How does a small protein grip a surface that mixes exposed β-strands, oily side chains and charged groups? Strand edges need hydrogen-bond partners, nonpolar patches need covering, and charges need water or an opposite charge nearby. Here that surface belongs to a YxiG family protein from Cytobacillus, and the candidate is a 79-residue minibinder.

Target sequence: MSSDLNRINTLFAEKAEYWDLDDLQIDYLNETISLKLLSCHKQQIKKTYIFIKEVMSFFVYQEAIEGTIRLNDRRFTEANLLSEISYHNNGFGHIKIENLESDLKEIEKLHAKTNFYFQVNNKDNFFIEANSVQINDELFVNLLAESGTLKYID

Starting binder: MKKFYLYSLFKKKSINKKSKKRYFIIVFASAFDGDEAEGFLIIYSNDGDRYTGEAKVSLDGPNVTIKLDPDKMRFSRRR

Folding the sequences together gives this model.
Amino acid sequence: MSSDLNRINTLFAEKAEYWDLDDLQIDYLNETISLKLLSCHKQQIKKTYIFIKEVMSFFVYQEAIEGTIRLNDRRFTEANLLSEISYHNNGFGHIKIENLESDLKEIEKLHAKTNFYFQVNNKDNFFIEANSVQINDELFVNLLAESGTLKYID
Amino acid sequence: MKKFYLYSLFKKKSINKKSKKRYFIIVFASAFDGDEAEGFLIIYSNDGDRYTGEAKVSLDGPNVTIKLDPDKMRFSRRR
Repeated sequence: MSSDLNRINTLFAEKAEYWDLDDLQIDYLNETISLKLLSCHKQQIKKTYIFIKEVMSFFVYQEAIEGTIRLNDRRFTEANLLSEISYHNNGFGHIKIENLESDLKEIEKLHAKTNFYFQVNNKDNFFIEANSVQINDELFVNLLAESGTLKYID
Repeated sequence: MKKFYLYSLFKKKSINKKSKKRYFIIVFASAFDGDEAEGFLIIYSNDGDRYTGEAKVSLDGPNVTIKLDPDKMRFSRRR
């Protein structure tokens, strides 16, 4: 548990944070959020691939931008920046739904305890609840702790 | 000075031992005034039910609360 926390965040710090975000894919059906990151040091292009897998829930918070809200609506061809990325084995935030009608009331028992976070261009924030992550060739599994109040069923 | 927020929630859970019903929940919210915005929610179930409704989305740091207006929920079913 704590070794995964340290290793994942070390990989994020060394191979991802402040790198150019070349591609971001959200694959709902395969429950995957994927990042392709590029860095140019000494005229060499380095690549990092991050696959956040077994995504149970996620939340995106975008700062409003004047005139447009699109990531590709830049006046320049500059790459997007992965301005922050981190893993929190004890959870970072919560997502919950309230005030559902009686036939949907059971949905209020579903809530998310997000354990991955990343930020694009200092304004787009992604909060993710996921059970595994692959960073290049390193795979980390069983990242969600057993809930004291809720259970996931295959 | 408007903020735009895109929000999507996917959750997999069995609600009782006899049911394999699972829900997929999508929330959109925009034009936050401080930490609150009007939003819209869609709930799909794996058996084809769909519910839509208006919601109020509140942010408290990394915590998100989505509160539905029960008078504005709609139901449909594909068959």

All structures and effects come from computation, not from experiment. Every mutation is in the binder, and each mutant is made from and compared with the baseline, the best design so far.

After Tyr7→Glu/Phe10→Ala/Pro62→Ser, how well does the binder bind?

Prediction: Probably far less well than before. In the baseline, Tyr7 rests on target Phe59, Phe10 on target Tyr28, Glu31 and Met56, and Pro62 on target Phe92, Gly93 and Phe127. The mutant has no reliable pose, but replacing three rings with smaller or more polar groups plausibly strips away nonpolar contact.

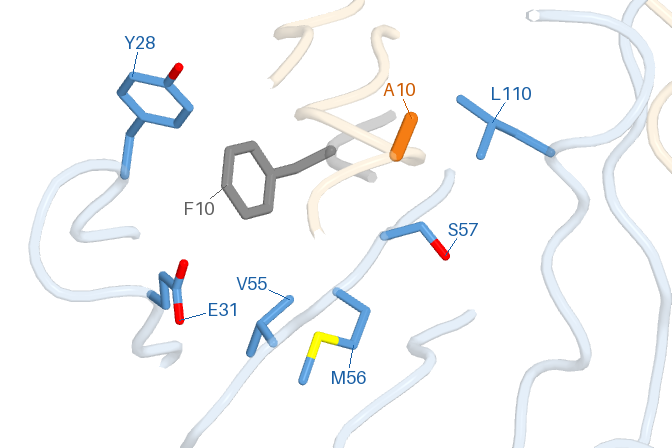
Phe10→Ala laid onto the baseline pose near target Tyr28, Glu31 and Met56, with the old side chain gray, the new one orange and target residues blue. Each close-up shows one of several predicted models, with close polar atoms joined by dashes; the text goes by what most predictions agree on, which may be fewer bonds.

Should the Tyr5→Met/Tyr7→Ala/Val64→Pro mutant bind worse than the baseline?

Prediction: Yes, much worse. Tyr5 only grazes the target and Tyr7 meets its Phe59, while Val64 packs against target Phe59 and Ile95 and pairs its backbone with His94 and Lys96. No dependable pose emerges. Proline is a reasonable suspect, since it lacks the amide hydrogen that strand pairing needs.

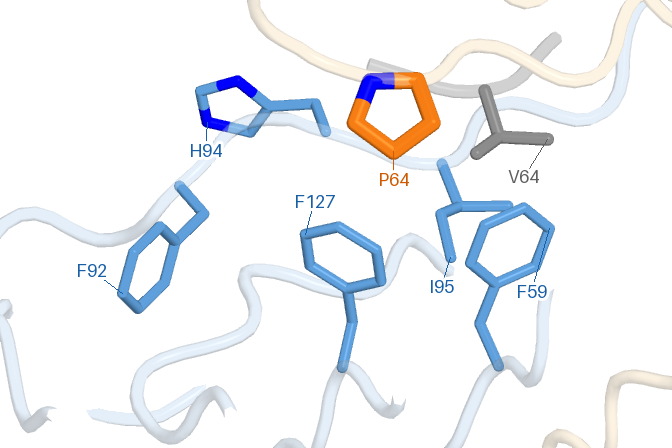
Val64→Pro beside target Phe59, His94 and Ile95.

What is the net effect of Leu41→Phe/Thr65→Asn?

Prediction: A net loss in binding. Leu41 originally touches target Ile97, and Thr65 lies against target Glu98. Asparagine favors strands less than β-branched threonine does, which may matter, but the mutant's placement is too uncertain to tell.

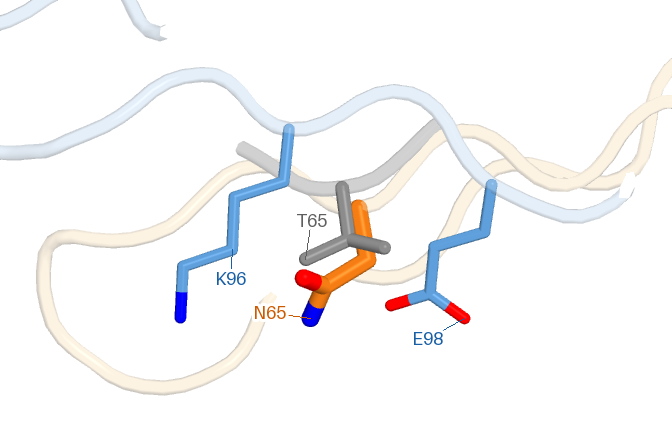
Thr65→Asn near target Lys96 and Glu98.

Is binding stronger or weaker with Tyr23→Val/Phe24→Gln/Ile66→Phe?

Prediction: Weaker. Valine cannot reproduce the hydrogen bond from Tyr23 to target Glu106. The other mutations alter Phe24, which meets target Tyr28, and Ile66, which fits against target Ile97. Without a trustworthy pose, the blame cannot be divided.

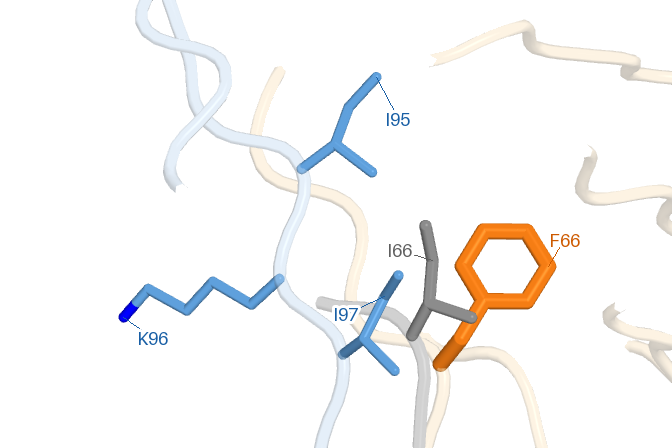
Ile66→Phe near target Ile95, Lys96 and Ile97.

After Phe10→Tyr/Ile15→His/Asn63→Tyr, does the binder hold the target more or less avidly?

Prediction: Far less avidly, it seems. The mutations add a hydroxyl to the well-packed Phe10, put a polar ring where Ile15 touches target Glu106, and enlarge Asn63, which hydrogen-bonds to target His94. Crowding is possible, though the model settles on no clear arrangement.

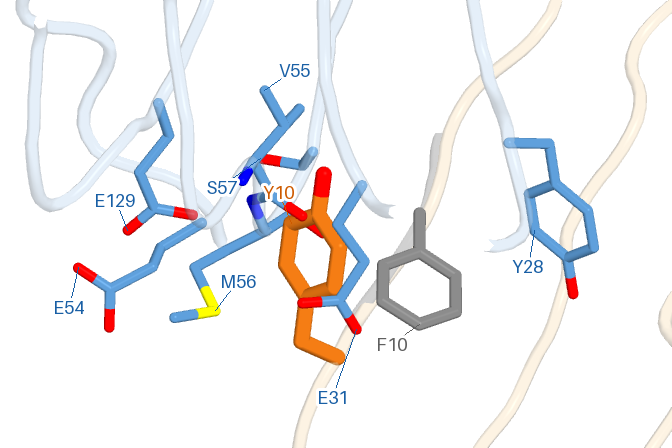
Phe10→Tyr laid onto the baseline pose near target Tyr28, Glu31 and Met56.

Will Tyr5→Trp/Leu41→Phe/Ile66→His let the binder engage the target more strongly?

Prediction: No, much less strongly. Tyr5 is peripheral, but Leu41 and Ile66 both contact target Ile97, and Ile66 also pairs with that strand's backbone. The new pose is uncertain. As with phenylalanine earlier, a ring at 66 may fit poorly where a branched aliphatic chain sat.

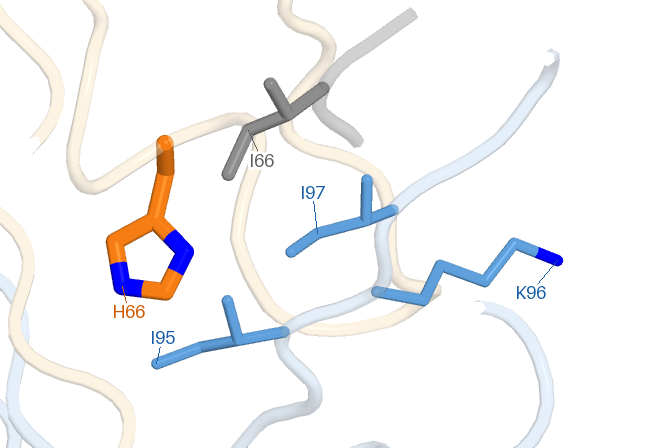
Ile66→His laid onto the baseline pose near target Ile95, Lys96 and Ile97.

How well does the binder bind after Tyr7→Ala/Leu68→Ala?

Prediction: Probably better than before. Position 7 gives up packing on target Phe59 and gains a backbone hydrogen bond to Val60. Position 68 loses contact with target Leu100 but keeps its backbone bonds to Glu98 and Asn99. Smaller side chains may let the strands settle together. Both mutations enter the baseline, which also shows that Ala7 need not be harmful.

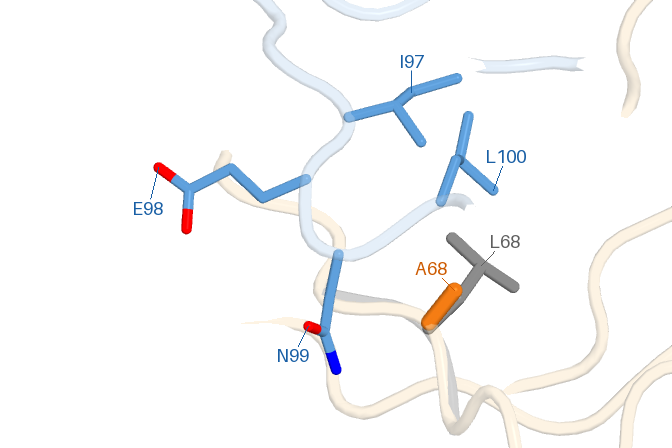
Leu68→Ala beside target Glu98, Asn99 and Leu100.

Should Phe24→Leu/Asn63→Leu bind worse than this baseline?

Prediction: Yes, much worse. Leu24 still meets target Tyr28. Leu63 exchanges hydrogen bonds to target His94 for packing on His94 and Lys96, while neighboring Pro62 gains a backbone bond to His94 but leaves target Phe92, Gly93 and Phe127. Displacing this loop from its aromatic patch may be the cost.

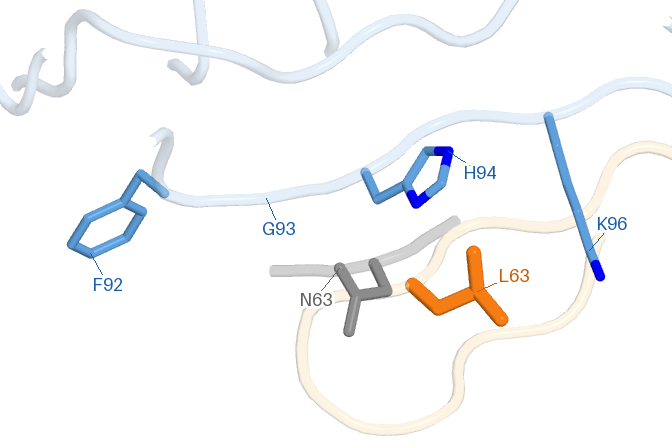
Asn63→Leu near target Phe92, His94 and Lys96.

What does Phe10→Arg/Lys13→Val do to binding overall?

Prediction: No net effect. Phe10, which in this baseline lies on target Ile95 and Ile97, gives way to an arginine that forms a salt bridge with target Glu31 and a backbone bond with Met56. Val13 packs on target Glu106 and Leu110, where lysine made little contact. Gains and losses apparently cancel, and the baseline stays.

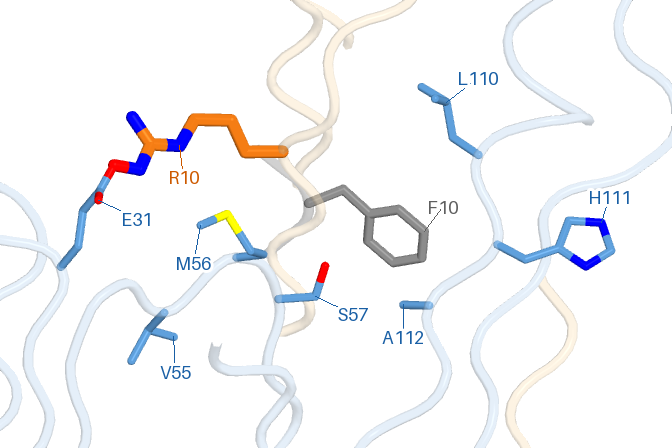
Phe10→Arg near target Glu31, Met56 and Leu110.

Stronger or weaker: which describes binding with Ser8→Gln/Lys11→Arg?

Prediction: Neither; about equal. Gln8 packs on target Phe58, which serine hardly reached. Arg11 preserves the salt bridge to target Glu31 but loses lysine's packing there and its backbone bond to target Met56. Either positive residue seems able to serve the acid, and neither mutation is kept.

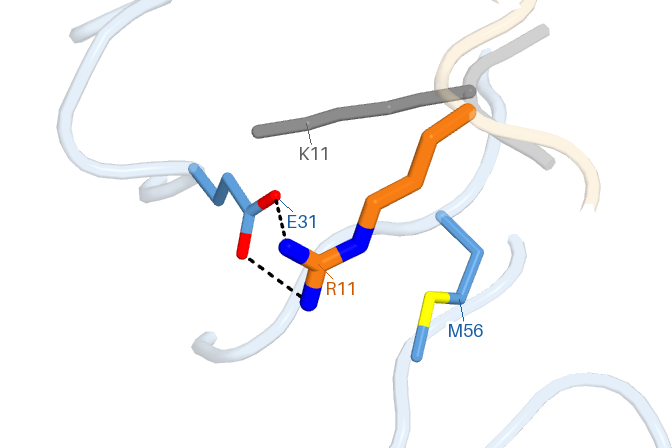
Lys11→Arg beside target Glu31 and Met56.

Does Tyr5→Phe/Ser8→Gln/Ser14→Lys make binding more or less avid?

Prediction: Much more avid, it seems. Phe5 packs on target Phe59, whereas tyrosine only skimmed nearby residues. Gln8 adds packing and a backbone bond with target Phe58, and Lys14 does likewise with target Tyr152, where serine had no stable contact. Phe10 gains target Leu110 and Ala112, although Asn63 loses its hydrogen bond to target His94. Broader aromatic contact and backbone pairing probably explain the gain, but no single mutation can be credited. All three join the baseline.

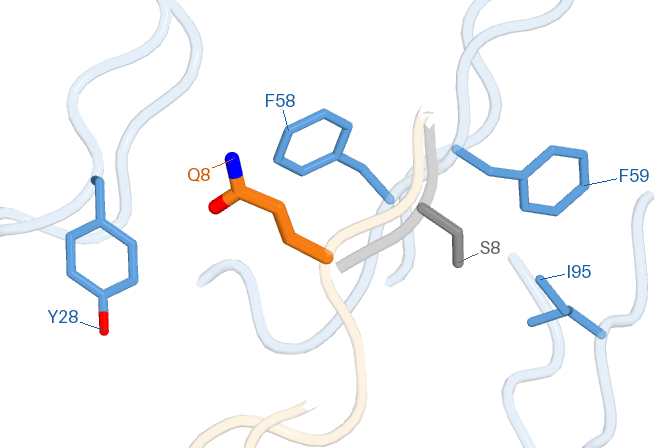
Ser8→Gln near target Tyr28, Phe58 and Phe59.

Will the Ile15→Ala/Asn63→Trp mutant engage the target more strongly?

Prediction: No, far less strongly. Ala15 forfeits isoleucine's packing on target Glu106 and Leu110. Trp63 reaches target His94, Ile95, Lys96 and His111, much more than asparagine touches, yet Phe10 and Lys11 lose hydrogen bonds to the target backbone. Added bulk may unseat the binder elsewhere, or the missing isoleucine may loosen its loop.

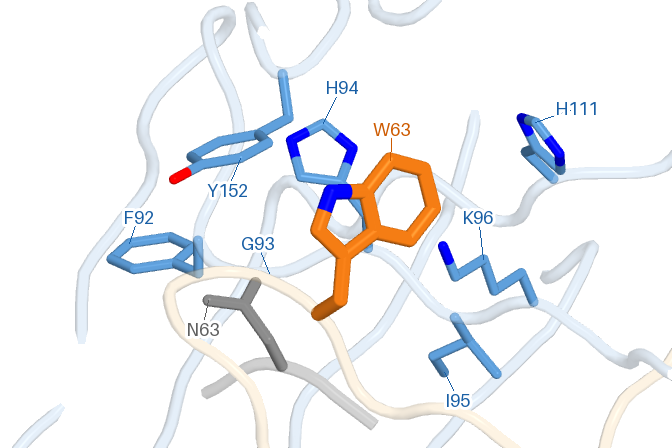
Asn63→Trp near target His94, Ile95, Lys96 and His111.

After Lys3→Gly/Phe24→Gln, how well does the binder bind?

Prediction: Probably less well than before. Position 3 stays marginal, and Gln24 adds a hydrogen bond to target Tyr28 while still packing on it. Elsewhere, Lys12 and Pro62 lose backbone bonds to target Asp154 and His94, and Ile66 leaves target Ile95. The local contacts do not explain the decline.

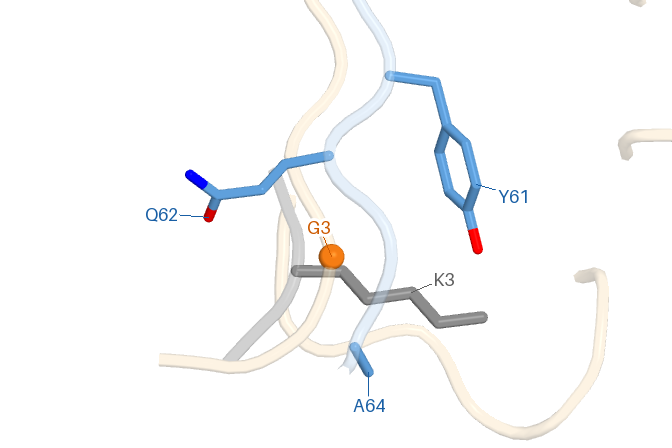
Lys3→Gly near target Tyr61, Gln62 and Ala64.

Should Gln8→Glu/Leu41→Phe bind worse than the baseline?

Prediction: No, about the same. Glu8 keeps both the packing and the backbone bond with target Phe58, suggesting that side-chain charge matters little here. Phe41 reaches target Leu100, while Phe10 and Ile25 lose contact with target Ile97. Phe41 is thus tolerable in this setting, but the baseline stands.

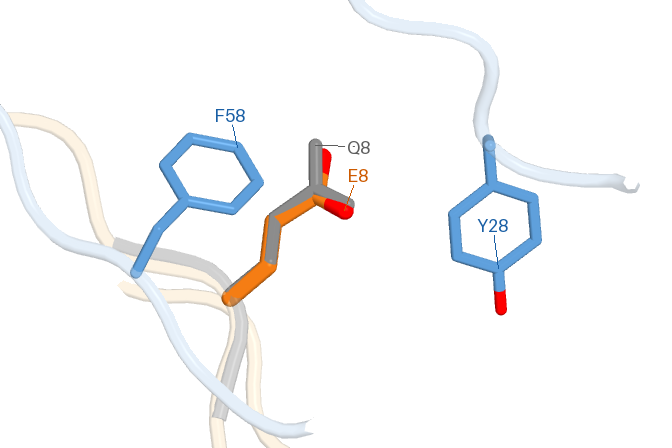
Gln8→Glu near target Tyr28 and Phe58.

What is the net effect of Phe5→Tyr/Lys67→Asp?

Prediction: A net loss in binding. The ring at 5 moves from target Phe59 to Tyr61. Lys67 had packed on target Asn99, whereas Asp67 puts a negative charge near target Glu98. Repulsion and the lost contact with Phe59 are both plausible causes.

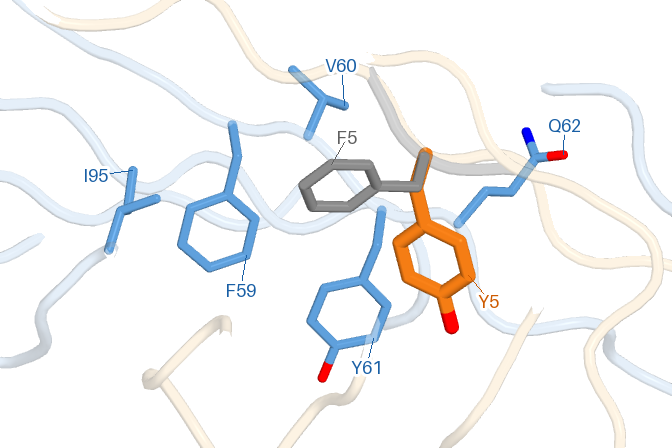
Phe5→Tyr near target Phe59, Tyr61 and Gln62.

Is binding stronger or weaker with Leu9→Met/Leu59→Tyr/Thr65→Glu?

Prediction: Much weaker. Met9 loses leucine's packing on target Ile95, and Glu65 sets another acid beside target Glu98, where threonine had rested. Tyr59 keeps target Tyr61 and adds target Phe59, but binder Ala7 loses that same ring. Poorer nonpolar fit and charge repulsion may act together.

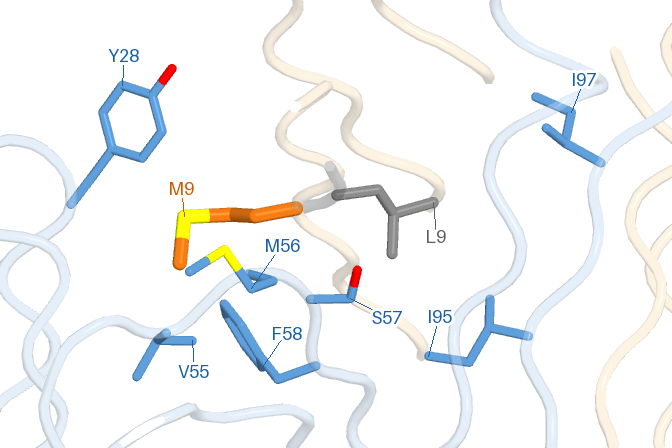
Leu9→Met near target Met56, Phe58 and Ile95.

After Lys21→Leu/Tyr23→Phe/Thr65→Val, is the target held more or less avidly?

Prediction: Far less avidly, it seems. Position 21 had little contact to lose, and Val65 still packs on target Glu98. Phe23 retains target Ile107 but loses both the hydrogen bond and the packing with Glu106, while Phe10 and Lys11 also shed contacts. The missing tyrosine hydroxyl is a likely contributor, though it is not tested alone.

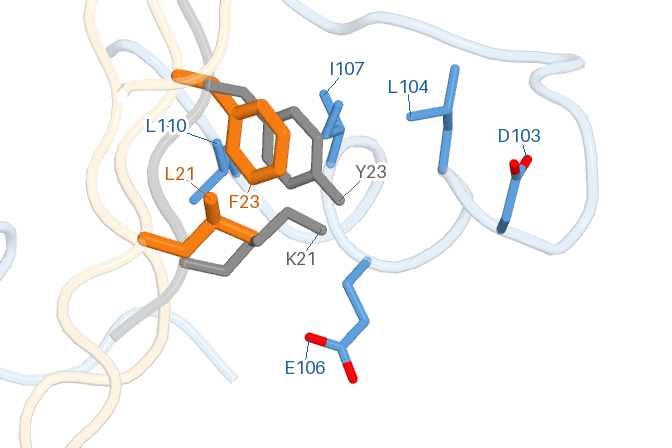
Tyr23→Phe and Lys21→Leu near target Leu104, Glu106 and Ile107.

Will Lys13→Arg/Lys17→Asp let the binder engage the target more strongly?

Prediction: No, less strongly. Arg13 keeps the salt bridge to target Glu129 and the hydrogen bond to the His111 backbone, but packs on Leu110 instead of Met56. Asp17 removes a like-charge pairing with target Lys151, yet makes no lasting contact itself. Binder residues 10 to 12 also lose contacts, so a loosened loop may outweigh any electrostatic relief.

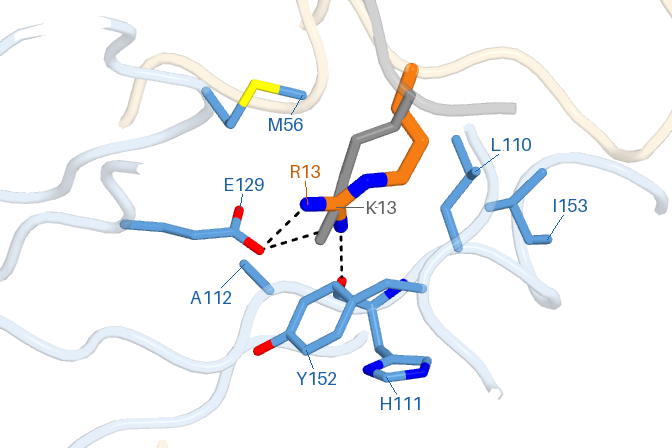
Lys13→Arg near target Met56, Leu110, His111 and Glu129.

The best design overall carries Tyr5→Phe/Tyr7→Ala/Ser8→Gln/Ser14→Lys/Leu68→Ala. It is predicted to bind far better than the starting design, with a confidently modelled interface.

Final binder: MKKFFLAQLFKKKKINKKSKKRYFIIVFASAFDGDEAEGFLIIYSNDGDRYTGEAKVSLDGPNVTIKADPDKMRFSRRR

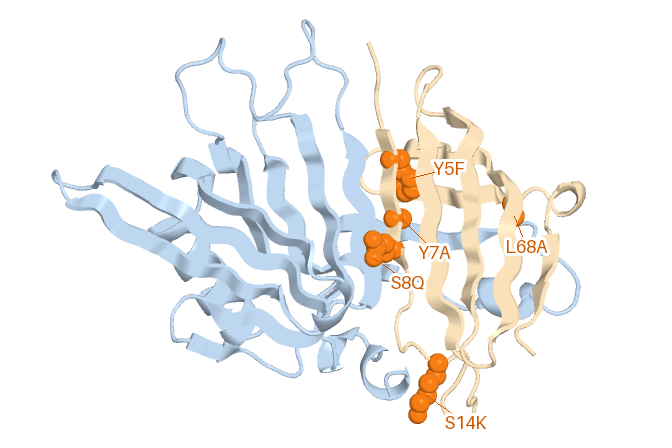
The final complex, with the target pale blue, the binder pale orange and side chains that differ from the start as orange spheres.

What, then, does this target want? The predictions favor backbone pairing along two edges: the binder's first strand and following loop against target Met56 to Gln62, and binder residues 62 to 68 against target His94 to Asn99. Nonpolar side chains support this pairing, with Phe5 and Val64 on target Phe59, Leu9 and Ile66 on Ile95, Phe10 on Ile97 and Leu110, and Pro62 on Phe92 and Phe127. Alanine suffices at binder positions 7 and 68, and glutamine or glutamate serves at 8.

Around this core, the predictions favor positive residues at 11 to 13, facing target Glu31 and Glu129, together with Lys14 on target Tyr152, Ile15 on Leu110, and Tyr23 donating a hydrogen bond to Glu106. They argue against proline at 64, rings at 66, bulky hydrophobic residues at 63, acids at 65 or 67 beside target Glu98, and removing the hydroxyl at 23. Because every mutant combines mutations, each of these preferences remains an inference.